# Reshaping a minibinder against a MarR family regulator

The binder covered a largely helical surface of a DNA-binding MarR family transcriptional regulator from Actinomycetes, where nonpolar side chains lay among charged residues and short loops. All structures and outcomes described here were computed predictions, unverified by experiment.

Target sequence: MGTAEDLELAEALEALLQRVACSQADSDLESMAGRDMSLTQFRCLVALAVEDEAIPIHQLAEQLHMSLPTAGRTIDRLVAQHLVIRREDPHDRRVRRVCVSAEGKQVVTGIDKARHEALLAFVHSLDPSDSARLQDALRPIVGPTSPQQHRLEGRHA

Starting binder, 90 residues: MVSEEELDEALEKFREVLRSGDLDSDESREVAEEFTRLAEERLRELESRDDLSEAERRYKAYLYYYYGKAFEFVIRSRKESRRRARRRRR

Folding the sequences together gives this model.
């Protein structure tokens, strides 16, 4: 049960989250634009990152409901970008097995780091007085931010 | 064609799955699968255009963020279900 004031606050919080997500999007778009990555390439990368071992390309194609030629071309592009590693099957050299590289894993996990950077950029865009008031308002609700978490992310422009 | 309201509702349901941490239920998997289906259609529509506004580019990246999380969950869930089905037959 909410008052009209509660509904207005909920809408304001939603707008804030949208602004933060849009800032993250700018960082993600810049990263993806530099790599020219499509949705199909991204789907392949995520699916491979979940696997513990290199898998045959036909297995990847089946998982993603794509044709084998499309999977092959997509893998060729990802290998050229150093995001995927191609290996020979130990029992049949005609079978191509693929797995994500360390750099490829970084692309999949880098979205979380981009979110943290977007939050920092948003906070830096605020006047210091607004930032302080926001921090004071949030503290009783969510508690203090961990200093070690901030040091681990360590980005300073 | 995917309506913005339908996609927004599916996204909100998936965000609840993330907040709750319930990654073991068929219900959570169904929520993630529905969101990924709708998000893929919308992302492909956005990808096909070369005239996106700044707001549309930001929305595309916002959708990409949640799609990645949901798709990873769906793939892990399908892998685990196939393992359980094979063990039960043996």

The binder's third helix supplied most of the interface, running across target residues M32, L39, F42, R43, V46 and V50. Its second helix met target S38, L39 and R43. Each trial altered the best binder so far, called the template, beginning with the starting design.

## Trial 1: Y64K, Y67L and V74L

Per the model, Y64K, Y67L and V74L together probably lowered affinity sharply. In the template's third helix, Y64 had rested against target M32, L39 and F42 and hydrogen-bonded to the L39 backbone. Binder Y67 had lain against target L39 and R43, hydrogen-bonding to the latter, while V74 had no consistent contact.

The variant could not be placed reliably on the target. Putting a charge in a nonpolar patch and removing a tyrosine's hydrogen bond were both plausible causes, but the trial could not separate them.

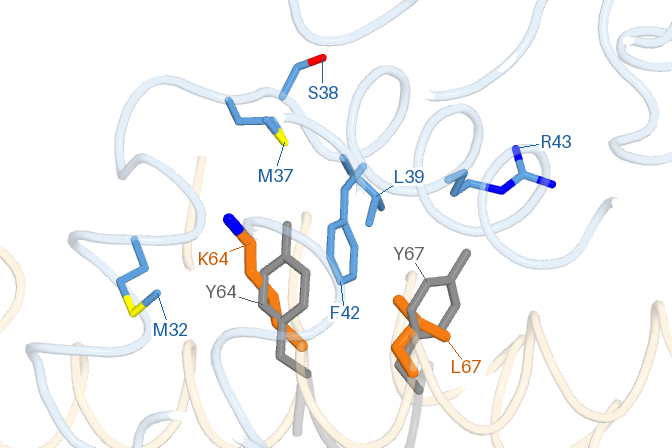
Y64K and Y67L near target M32, L39, F42 and R43, with old side chains gray, new ones orange and target residues blue. These views use one predicted model apiece and draw its polar contacts as dashes; some don't hold up in repeat predictions, and the text doesn't count them.

## Trial 2: I75L

When I75L was applied, predicted binding strengthened. Binder I75, late in the third helix, had touched target V50, whereas leucine settled against V46 and A47 as the binder shifted. Leucine is equally nonpolar but branches farther from the backbone, a shape that may have fitted this patch better. I75L entered the template.

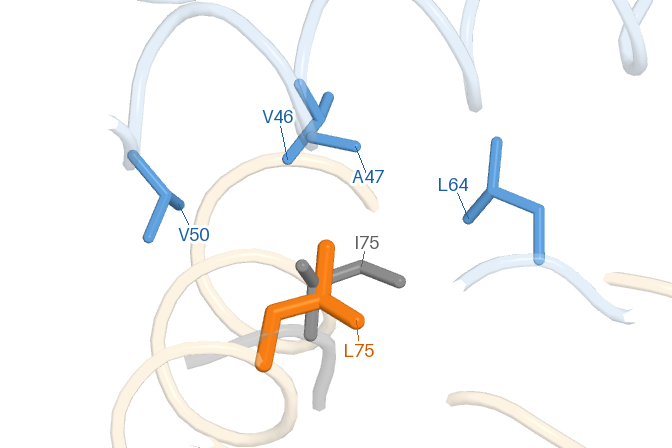
I75L beside target V46, A47, V50 and L64.

## Trial 3: R76F

Applied to this binder, R76F was predicted to be detrimental to binding. The arginine, next along the third helix, had leaned on target V50. Phenylalanine only grazed that valine, and the binder moved. A rigid ring may have been less able than a flexible chain to reach it, so the change was dropped.

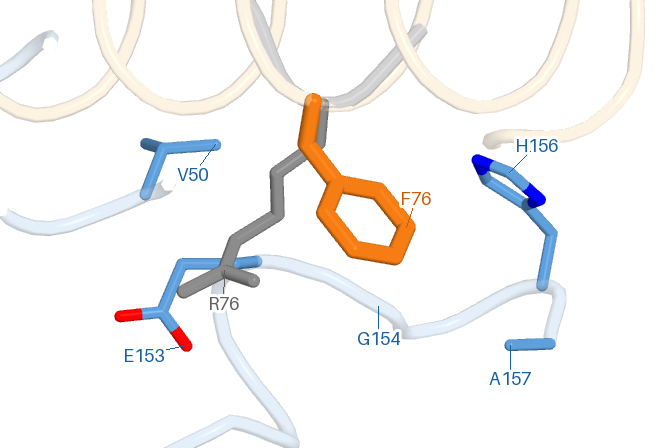
R76F near target V50, E153, G154, H156 and A157, with the old binder laid onto the new pose.

## Trial 4: R58K, Y67S and L75S

With R58K, Y67S and L75S in place, the binder fell far below the template in predicted binding. All three lay in the third helix. Binder R58 had merely brushed target A25 and L29, but Y67 had covered L39, F42 and R43, and L75 had covered V46 and A47.

No dependable binding arrangement emerged. The small, polar serines probably left too much nonpolar surface uncovered, although no single change could be blamed.

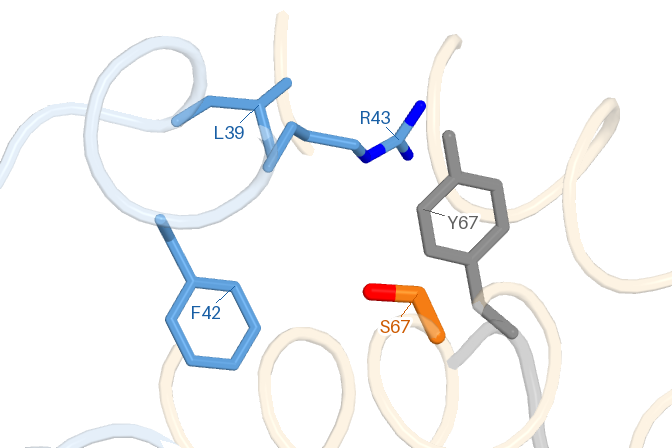
Y67S beside target L39, F42 and R43.

## Trial 5: F71E

It seemed from the model that F71E was strongly unfavorable to binding. Midway along the third helix, F71 had nestled among target R43, V46 and L64. Glutamate kept only the V46 contact, and the binder shifted. No salt bridge to target R43 appeared, suggesting that this site needed broad nonpolar coverage more than an opposite charge.

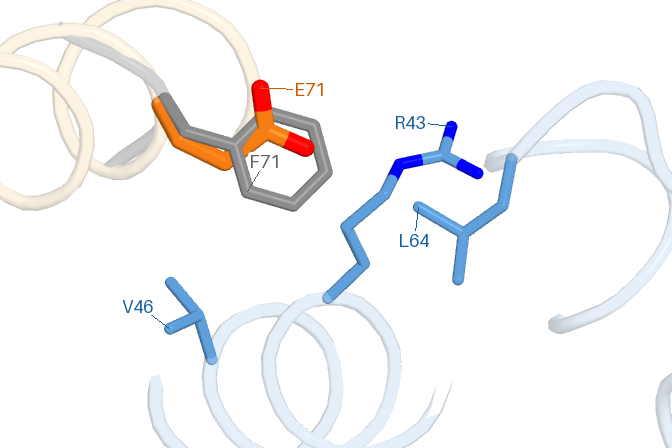
F71E among target R43, V46 and L64, with the old binder laid onto the new pose.

## Trial 6: E47D

Per the model, E47D probably left affinity about the same. In the second helix, E47 had rested on target S38 and hydrogen-bonded to the backbone of L39. The shorter aspartate lost the S38 contact but kept the bond, while the binder shifted and its Y65 reached target D112. Either carboxylate apparently served, and the template retained E47.

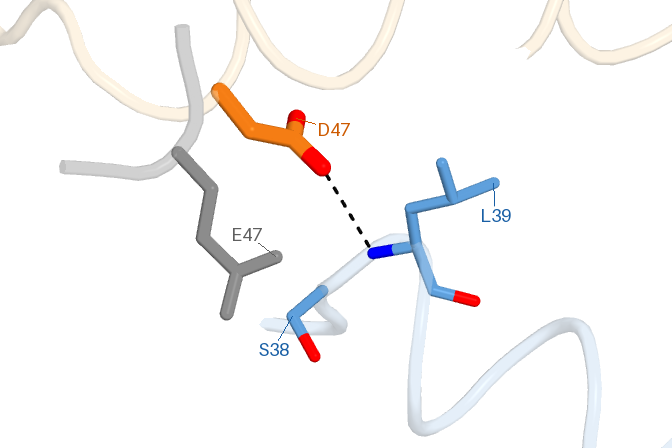
E47D beside target S38 and L39.

## Trial 7: A61L

When A61L was applied, predicted binding persisted essentially unchanged. Binder A61, early in the third helix, had no steady partner in this template, and leucine reached target L29. The two leucines were chemically compatible, but their contact brought no evident gain, so alanine stayed.

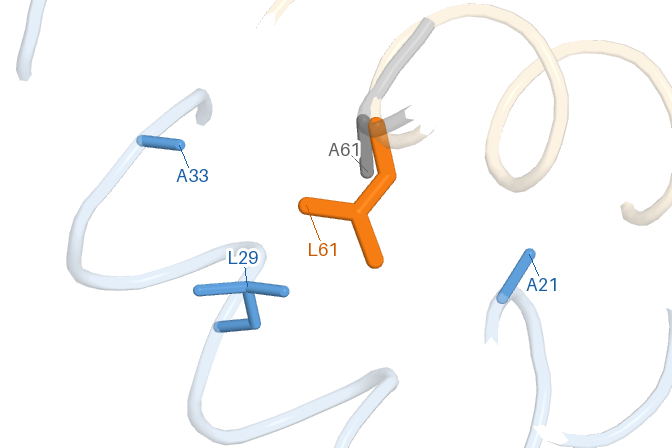
A61L near target A21, L29 and A33, with the old binder laid onto the new pose.

## Trial 8: R44S, E47L and R76K

Applied together, R44S, E47L and R76K were predicted to be highly detrimental to binding. Binder R44, in the second helix, had touched target L39 while lying near the like charge of R43. Binder E47 had bonded to the target's L39 backbone, and R76 had met V50.

The model found no convincing placement for the variant. Any relief of charge repulsion was evidently insufficient. Leucine's inability to form a side-chain hydrogen bond was one possible cause, though the changes were not tested separately.

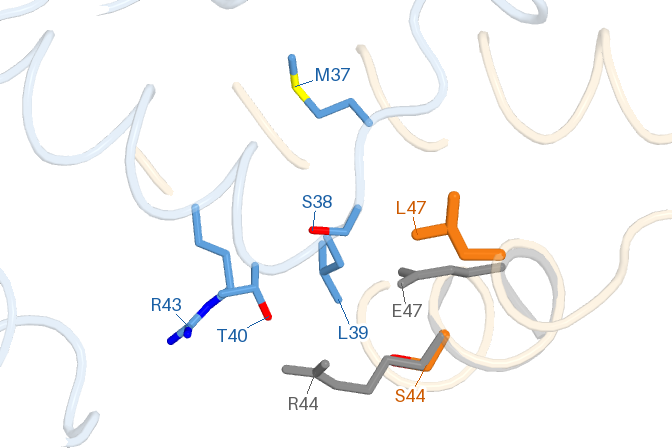
E47L and R44S near target M37, S38, L39 and R43, with the variant laid onto the earlier design's pose.

## Trial 9: L43H

With L43H in place, the binder underperformed the template in predicted binding. Both leucine and histidine touched target L39 from the second helix. Around them, binder E47 gained side-chain packing with L39 and binder Y64 lost it. The more polar ring probably made a poorer partner for the target's leucine, and the template kept L43.

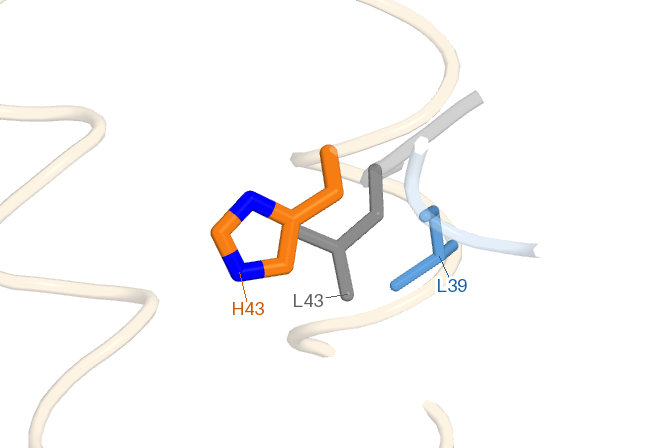
L43H beside target L39.

## Trial 10: E72F

It seemed from the model that E72F was favorable to binding. From the third helix, glutamate had only skimmed target V46, V50 and V108. Phenylalanine lay against V46, A49 and V50, although binder R76 lost its close contact with V50. Replacing a charge with a broad hydrophobic ring probably suited this nonpolar patch. E72F joined I75L in the template.

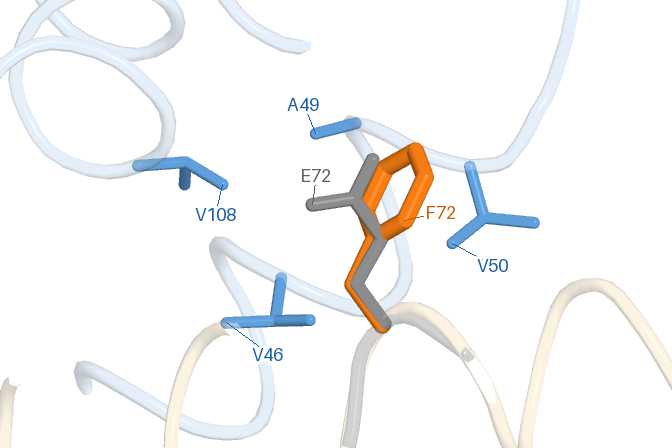
E72F near target V46, A49, V50 and V108, with the old binder laid onto the new pose.

## Trial 11: K60R, Y64M and F73Q

Per the model, K60R, Y64M and F73Q together probably boosted affinity. In the third helix, K60 had lacked a steady partner, whereas arginine hydrogen-bonded to the backbone of target M37 in a loop. Binder M64 kept the tyrosine's contacts with target M32 and F42 but gave up those with L39, including the hydrogen bond. Neither residue at binder position 73 engaged the target consistently.

Arginine's reach and methionine's flexible, nonpolar chain may each have helped, but the gain belonged to the combination. All three changes were carried forward.

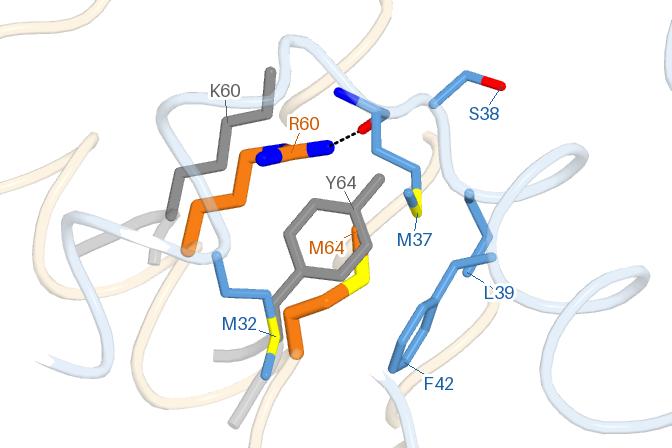
Y64M and K60R near target M32, M37, S38, L39 and F42.

## Trial 12: E47T

When E47T was applied, predicted binding weakened greatly. Threonine made only glancing contact with target L39, losing glutamate's backbone hydrogen bond and its contact with S38. Binder R60 also lost its bond to target M37, though Y62 gained contact with L29.

Since aspartate had kept the L39 bond and been tolerated, a carboxylate able to reach that backbone appeared important. The template kept E47.

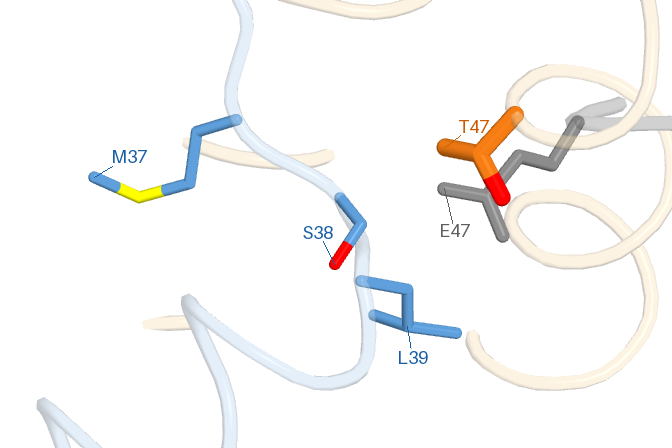
E47T beside target M37, S38 and L39.

## Trial 13: S20Q, Y67Q and F72L

Applied together, S20Q, Y67Q and F72L were predicted to be very detrimental to binding. Binder position 20, in the first helix, had no stable target contact before or after. Binder Q67 scarcely reached target L39, F42 and R43 and lacked the tyrosine's hydrogen bond. Binder L72 kept target V46 but exchanged A49 and V50 for D112.

New packing by binder E40 against target L39 and R43, and by E47 against L39, did not compensate. Losing the aromatic rings was a likely cause, with their shares unresolved.

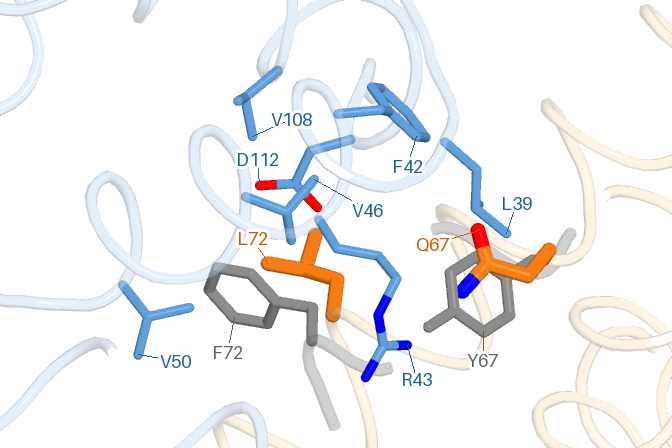
F72L and Y67Q near target L39, F42, R43, V46, V50, V108 and D112.

## Trial 14: G68A

With G68A in place, the binder greatly underperformed the template in predicted binding. In the third helix, glycine had lightly touched target F42 and V46, and alanine pressed against F42. The added contact did not itself explain the loss. Although alanine usually favors helices, even a methyl group may have prevented close approach here, and glycine was retained.

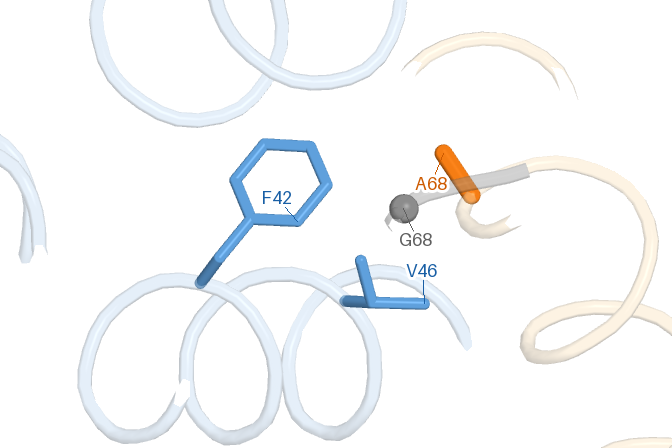
G68A beside target F42 and V46.

## Trial 15: Y65W

It seemed from the model that Y65W was unfavorable to binding. The third-helix tyrosine had rested on target L29, whereas tryptophan met I111 instead. The larger ring may have fitted poorly beside L29, with its new partner an inadequate replacement. Y65 remained in the template.

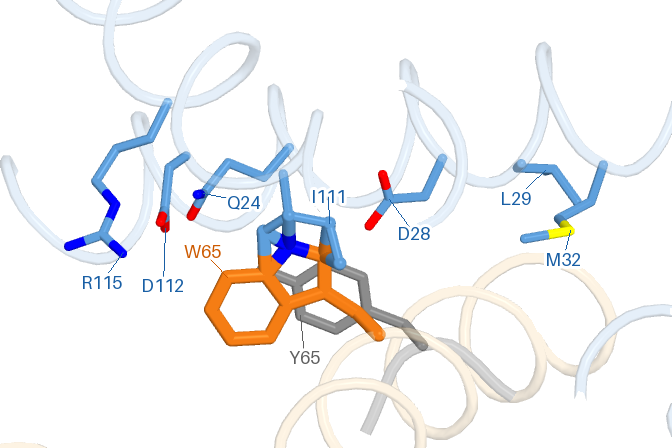
Y65W among target Q24, D28, L29, M32, I111, D112 and R115.

## Trial 16: R76L

Per the model, R76L probably did not alter affinity appreciably. Binder R76 by now only brushed target V50. Leucine restored close contact, and binder Y62 gained contact with target L29. With binder F72 already covering V50, further nonpolar contact there may have had little to add. The change was not kept.

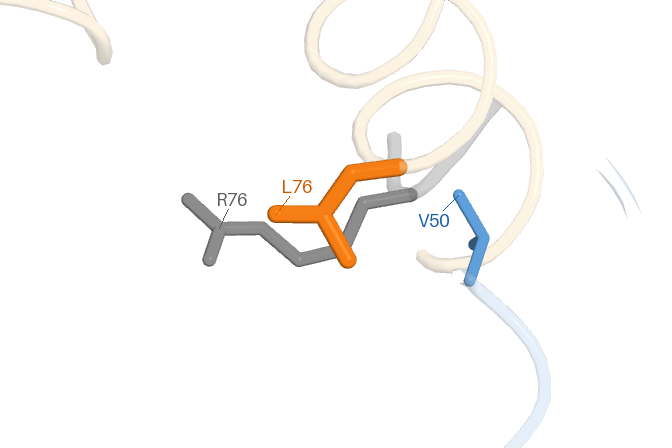
R76L beside target V50.

## What the predictions favored

The best design came from trial 11 and carried K60R, Y64M, E72F, F73Q and I75L. Its predicted binding was far better than the starting design's, and its interface was modelled with confidence.

Final binder: MVSEEELDEALEKFREVLRSGDLDSDESREVAEEFTRLAEERLRELESRDDLSEAERRYRAYLMYYYGKAFFQVLRSRKESRRRARRRRR

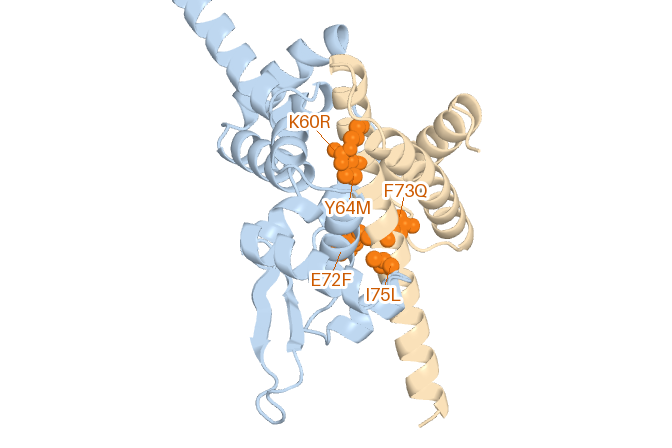
The final complex, with the target pale blue, the binder pale orange and side chains that differ from the start shown as orange spheres.

The predictions favored a largely nonpolar face on the binder's third helix. F71 covered target R43, V46 and L64, F72 covered V46, A49 and V50, and L75 covered V46 and A47. Binder position 64 accommodated tyrosine or methionine against target M32 and F42, while Y65 suited target L29. Binder Y67 spanned target L39, F42 and R43 and hydrogen-bonded to R43. Every variant replacing it fared much worse, though always alongside other changes.

Around that face, the model favored leucine at binder position 43 and a carboxylate at 47, both facing target L39. The best design also had a hydrogen bond from binder R60 to the target's M37 backbone, and salt bridges from binder E40 to target R43 and from binder K79 to target D52.

The predictions argued against a negative charge at binder position 71, threonine at 47, histidine at 43, tryptophan at 65 and phenylalanine at 76. Leucine at 61 or 76 added contact without predicted benefit, and position 68, facing target F42, appeared best left as glycine.